Student: Which surface of the target does the binder cover?

Tutor: A helical patch on a response regulator receiver protein from Ectothiorhodospiraceae, where hydrophobic side chains lie beside a serine and several arginines. Our 73-residue minibinder meets it with helices 2 and 3. Structures and outcomes alike are computed, so every effect on binding is a plausible estimate rather than a measurement.

Student: Here is the target: MHIHLDTTDLMTRVRLESRWRSAGATVTSGDGAERPDLVVIDLAARDVDTVATWRERCPDAAILAFGPHVEGAMLKAARQAGADEVVVRGKVADRVSRRIEGSAAP

And the starting binder, our first baseline: SNGNYSPAEQARQRRMVLINIGRARKLIKKNKSPRKRREARQLLRQILARKDVMPPAEALETVLGVVNMLKQQ

In silico complex, binder last:
């Protein structure tokens, strides 16, 4: 499973990459991502227009966004922009790990 | 996992953070990438500055991420 993580926060990048690579995923977080299975977008670092850009670039990929708040206007805007899931920052590591484990099942 | 760790498990996580900071410092000395060395030093400074307020599990995941980054070519 190929995950592309879109964040500008170095601590977030290093923590999540380590976690998901240990679960068996290939993780990219820079330029040049080619046909990821999942795009994970940090809404604290990016805006909702970034979600739309990823949806257009990767129409077949799943898109999961995370941020400090997932209620109200941000949740609605991210889903309207093309996100398949929106989760709070504290839940993103485990939620994506469950996707990795589900995709690796025989 | 969540952040619902016992006090004993949190203490273990804090000890592991310190052990892995030491491990990361040794790996920095061997790493040939100036960018990775700079990023690793920055991350270790941030972890140490926030160790008393950062959840121990998150700090441990982060320092293990630093170790893994330094082991990659």
């Amino acid at each position: 499973m190929h995950i592309h993580l879109d964040t500008t926060d170095l601590m977030t990048r290093v923590r999540l990459e380590s976690r998901w690579r240990s679960a068996g995923a290939t993780v990219t977080s820079g330029d040049g991502a080619e046909r990821p299975d999942l795009v994970v977008i940090d809404l604290a670092a990016r805006d909702v227009d970034t979600v739309a850009t990823w949806r257009e670039r990767c129409p077949d990929a799943a898109i999961l966004a995370f941020g400090p708040h997932v209620e109200g206007a941000m949740l609605k805007a991210a889903r309207q922009a093309g996100a398949d899931e929106v989760v709070v920052r504290g839940k993103v590591a485990d939620r994506v790990s469950r996707r990795i484990e589900g995709s690796a099942a025989p | 996992s969540n952040g619902n760790y016992s006090p004993a498990e949190q203490a273990r996580q804090r000890r592991m953070v310190l052990i892995n900071i030491g491990r990361a410092r040794k790996l920095i000395k061997k790493n040939k990438s100036p960018r990775k060395r700079r990023e690793a030093r920055q991350l270790l400074r941030q972890i140490l500055a926030r160790k008393d307020v950062m959840p121990p599990a998150e700090a441990l995941e982060t320092v293990l991420g630093v170790v893994n980054m330094l082991k990659q070519q």

What does editing the binder with G3E/Q72R do?

Tutor: The predicted effect is positive, and this becomes the baseline. Both edits are in loops. Position 3 has no lasting target contact, while R72 sits near the target's like-charged R21, hardly an obvious benefit. Binder T62 gains contact with target M11, which may contribute.

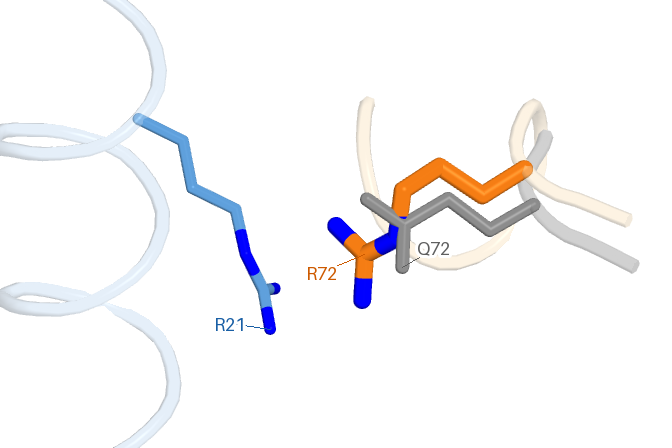
Q72R beside target R21, with old side chains gray, new ones orange and target residues blue. The close-ups each come from a single predicted structure, whose polar contacts are dashed; the text goes by what most predictions agree on, which may be fewer bonds.

Student: What about I19K/K71L?

Tutor: It is predicted to diminish binding sharply, leaving no reliable placement for the binder. Neither I19 in helix 1 nor K71 in helix 3 holds the target in the baseline, so contacts don't explain it.

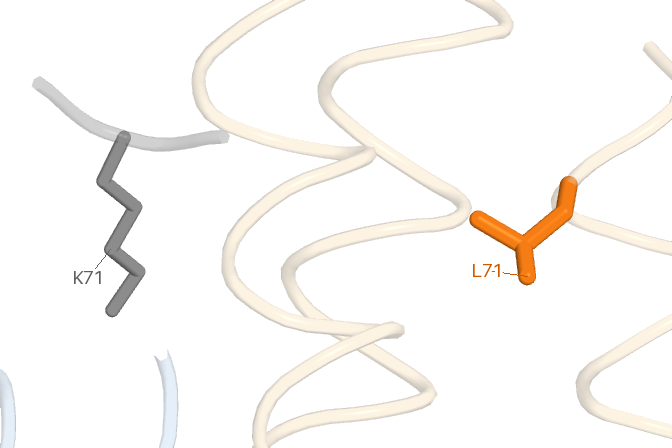
K71L overlaid on the earlier pose, with no target residue close enough to draw.

Student: And I47M/E58Q?

Tutor: This is expected to hurt badly, and the pose becomes uncertain. In the baseline, I47 in helix 2 grazes target M11, while E58 in helix 3 rests against target R15 and forms a salt bridge with R89. Glutamine lacks that negative charge, a plausible cost, though I47M may share the blame.

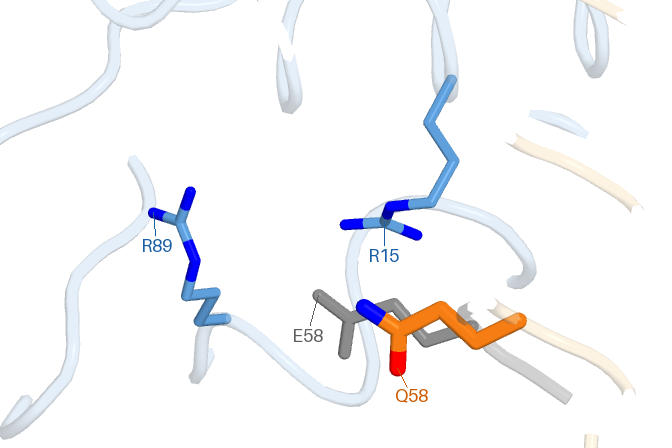
E58Q with target R15 and R89.

Student: How does Q42F/I47D/M69I fare?

Tutor: The modelled interface deteriorates greatly, with no dependable pose. The original residues lightly touch target L10, M11 and V14, respectively. Aspartate at 47 would put a charge by that hydrophobic patch, but the three edits can't be separated.

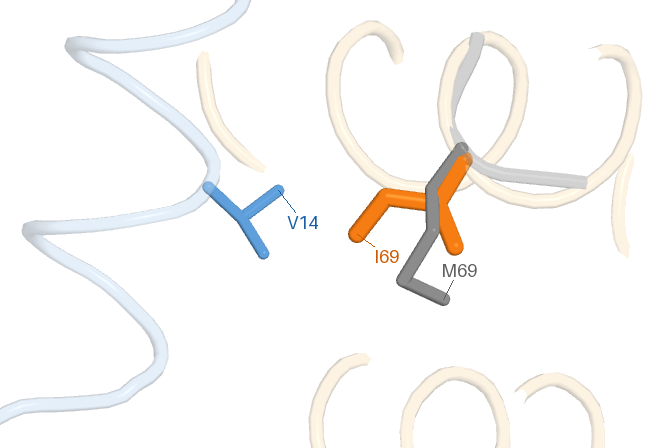
M69I overlaid on the earlier pose, near target V14.

Student: What happens with E3D/Q46L/E61R?

Tutor: The predicted effect is negative. E61 in helix 3 forms salt bridges with target R15 and R19; in this candidate the binder sits differently, and R61 pairs with target D9. Position 46 in helix 2 trades target M11 for L10, and position 3 stays uninvolved. Reversing a charge beside two arginines may drive the shift.

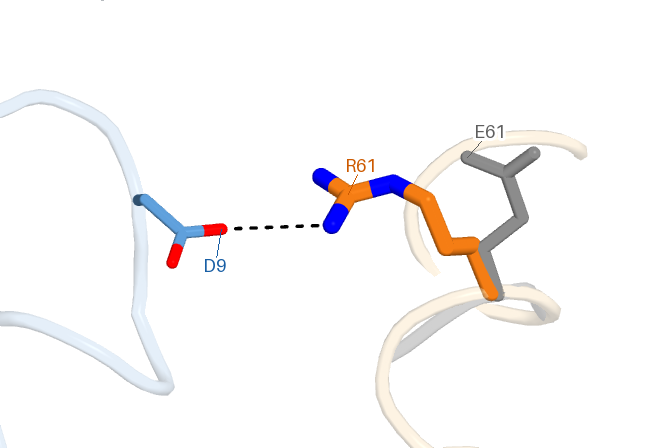
E61R with target D9, the old binder overlaid on the new pose.

Student: And E61L/T62A/N68E, all in helix 3?

Tutor: They are expected to hurt severely, and no trustworthy pose emerges. Leucine cannot make E61's salt bridges, alanine offers target M11 less surface than T62, and glutamate may be too long to reproduce N68's hydrogen bond to target S18. Any of these could matter.

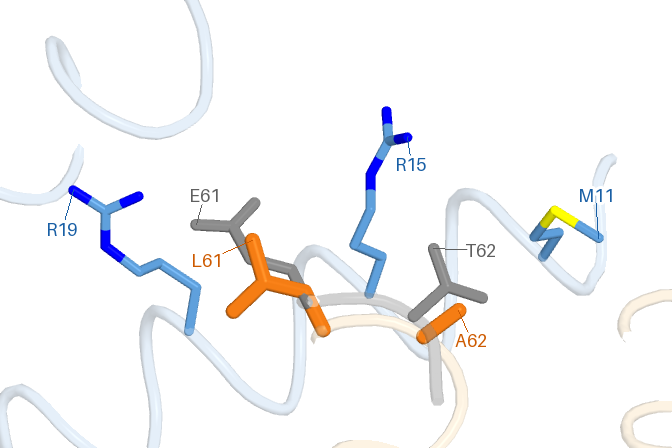
E61L/T62A with target M11, R15 and R19.

Student: What about P34A/E39A in helix 2?

Tutor: Predicted binding is essentially unchanged, so the baseline stays. Position 34 is off the interface. A39 gives up a salt bridge with target R13 and most contact with L10, but binder R35 also stops crowding R13 with its like charge. Those effects may cancel.

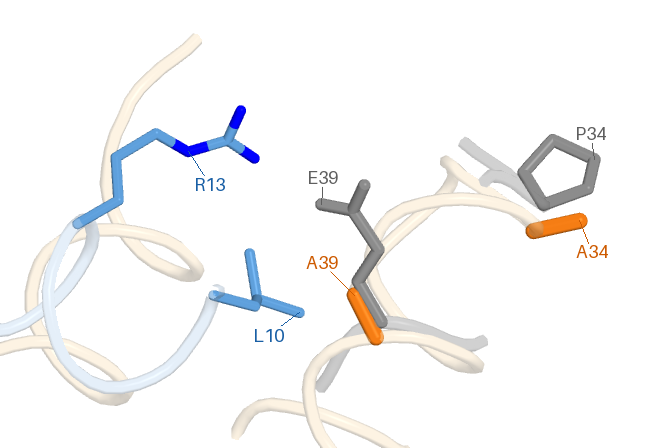
P34A/E39A with target L10 and R13.

Student: And E39A/R50K/N68D?

Tutor: The modelled interface improves, giving a new baseline. A39 again only skims target L10, and K50 loses a faint contact with M11. D68 keeps the hydrogen bond to target S18 and fits more snugly against it. Aspartate adds negative charge to an arginine-rich surface while keeping asparagine's shape, though its contribution isn't isolated.

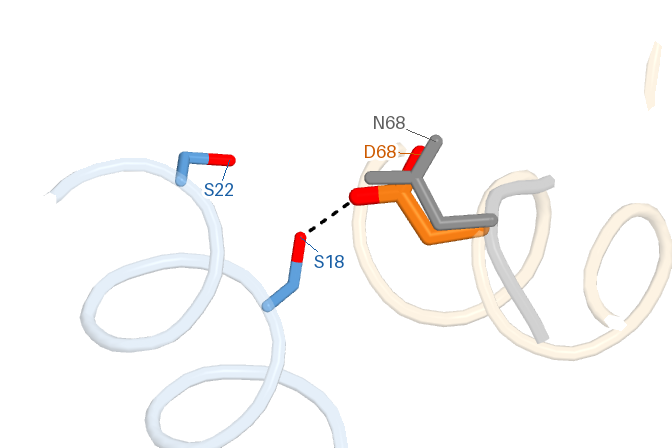
N68D with target S18 and S22.

Student: What comes of A40G/Q42K/V67I?

Tutor: It is predicted to boost binding, and all three edits carry forward. None of these helical positions makes a lasting target contact before or after, so the contacts leave the gain unexplained.

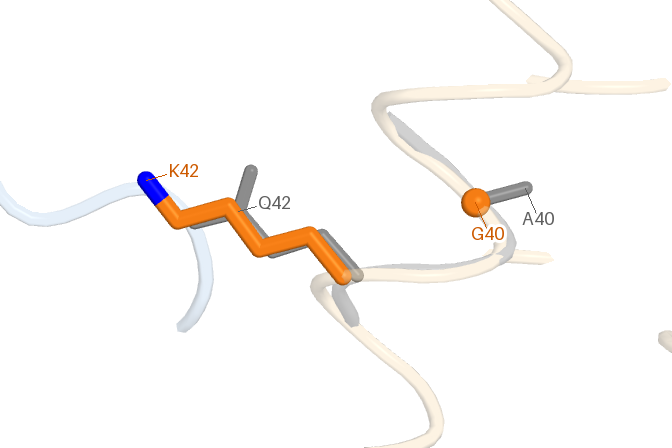
A40G/Q42K, with no target residue close enough to draw.

Student: How about S1N/D68Y?

Tutor: The predicted effect is negative. N1, at the binder's tip, just brushes target G90. Y68 lies against target S18 and R21 but loses the hydrogen bond, suggesting that extra bulk is a poor substitute for it.

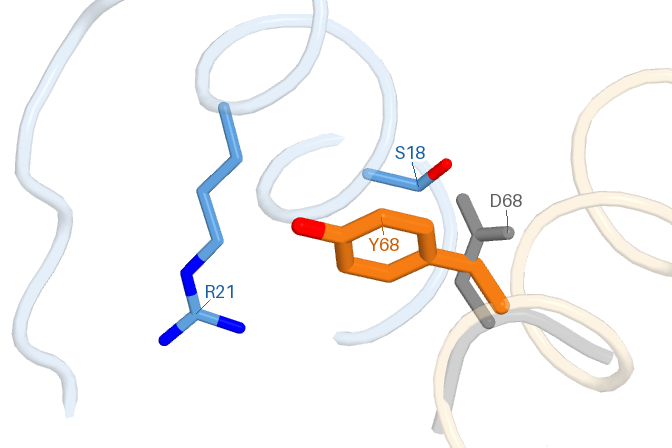
D68Y with target S18 and R21.

Student: And G65A/D68N/R72Q?

Tutor: The modelled interface holds about level, and we keep the baseline. In helix 3, A65 settles against target V14, which glycine only grazes, and binder K42 gains contact with target L10. N68 preserves the bond to target S18, while Q72 lets go of R21. Small gains and losses may offset each other.

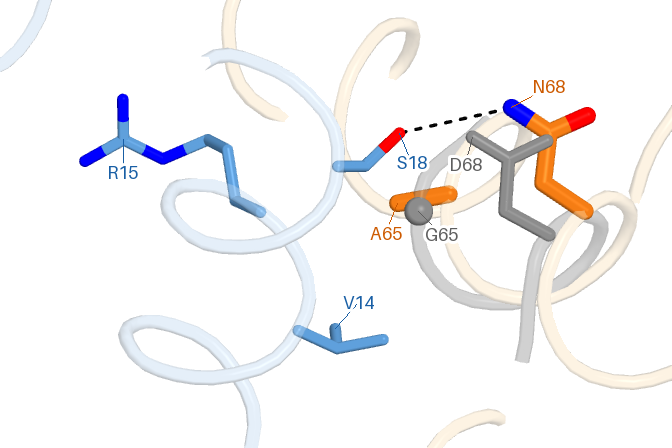
G65A/D68N with target V14, R15 and S18.

Student: What does G65I/D68T do?

Tutor: It is expected to hurt greatly, leaving the pose unresolved. Isoleucine may overfill the space by target V14 and S18, and threonine may fail to reach S18 as aspartate does. Both also branch close to the backbone, which helices tend to disfavor.

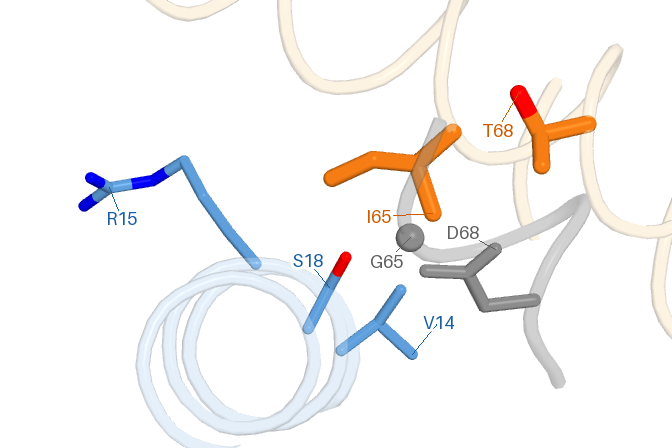
G65I/D68T with target V14, R15 and S18.

Student: And E61Y/V66W?

Tutor: Predicted binding diminishes steeply, without a credible pose. Tyrosine removes the charge facing target R15 and R19, and tryptophan may be too large where V66, also in helix 3, just reaches target V14.

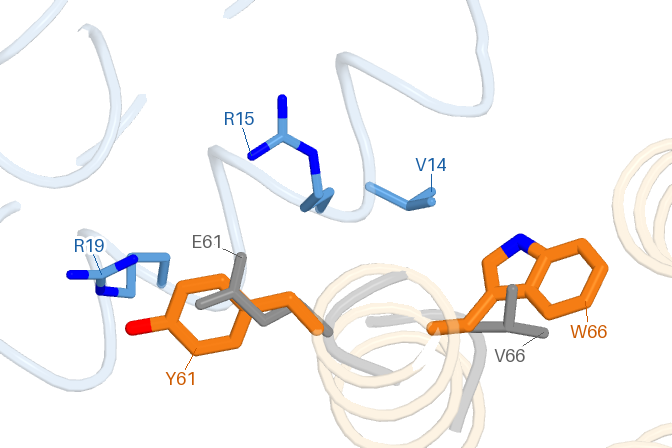
E61Y/V66W overlaid on the earlier pose, with target V14, R15 and R19.

Student: What about Q46L/G65A?

Tutor: This pair is expected to help, and becomes the baseline. Q46 contacts target M11, whereas L46 spans L10 and M11; A65 again meets V14. Binder K42 gains target L10, and binder I47 and K50 gain M11. Fuller hydrophobic burial is the likely reason. Each edit appears earlier without a gain, alongside other edits, so context seems to matter.

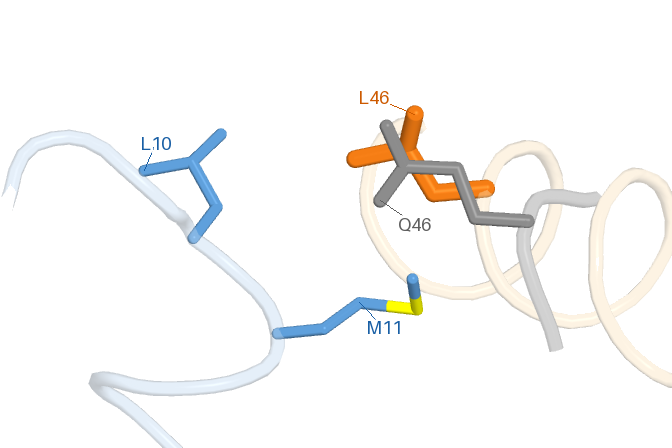
Q46L with target L10 and M11.

Student: And K42R/L46K/R72L?

Tutor: The modelled interface deteriorates dramatically. R42 retains target L10, but K46 keeps only M11, and L72 has no contact with R21. Placing a charge on the hydrophobic patch at 46 is my main suspect, though it isn't tested alone.

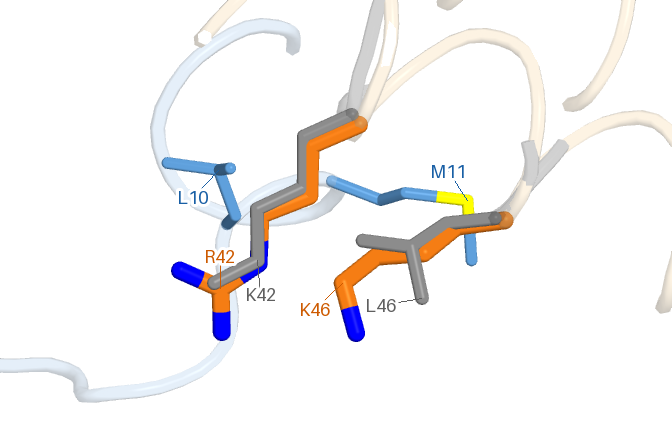
K42R/L46K with target L10 and M11.

Student: How does K42M/E61T/V66Y do?

Tutor: The predicted effect is strongly negative, with no convincing placement. Threonine cannot keep E61's salt bridge to target R19, tyrosine may crowd V14, and methionine replaces a lysine already lying against L10. Every candidate replacing E61 loses ground, though always with other edits present.

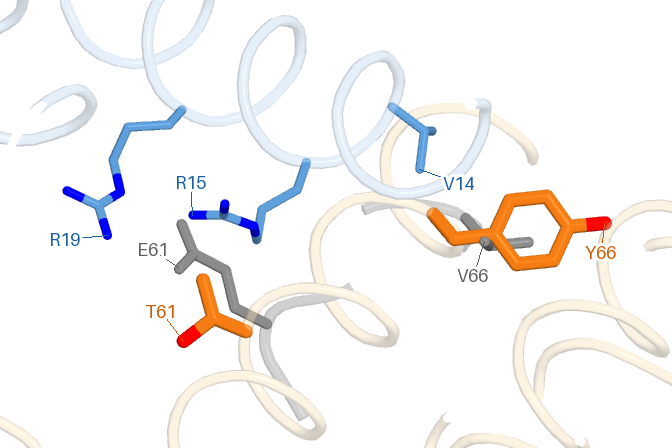
E61T/V66Y overlaid on the earlier pose, with target V14, R15 and R19.

Student: Which design comes out best?

Tutor: The baseline carrying G3E/E39A/A40G/Q42K/Q46L/R50K/G65A/V67I/N68D/Q72R. Its interface is confidently modelled, and it is predicted to bind far better than the start.

Its sequence is: SNENYSPAEQARQRRMVLINIGRARKLIKKNKSPRKRRAGRKLLRLILAKKDVMPPAEALETVLAVIDMLKRQ

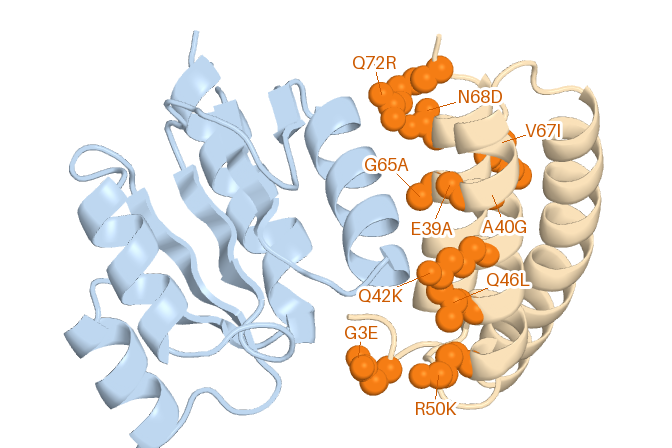
The final complex, with the target pale blue, the binder pale orange and side chains differing from the start as orange spheres.

Student: So what does this target want from a binder?

Tutor: The predictions favor hydrophobic cover over target L10, M11 and V14. Binder L43, L46, I47, M54 and M69 supply it, helped by T62, a small alanine at 65 and the hydrocarbon stems of K42 and K50. Beside that patch, they favor glutamates at binder 58 and 61, facing target R15, R19 and R89, and aspartate or asparagine at 68 to hydrogen-bond with target S18. The salt bridge from binder 39 appears dispensable.

They argue against losing either glutamate at 58 or 61, putting charges at 46 or 47, adding bulky side chains at 65 or 66, and using glutamate, tyrosine or threonine at 68. Since every candidate combines edits, these preferences remain inferences.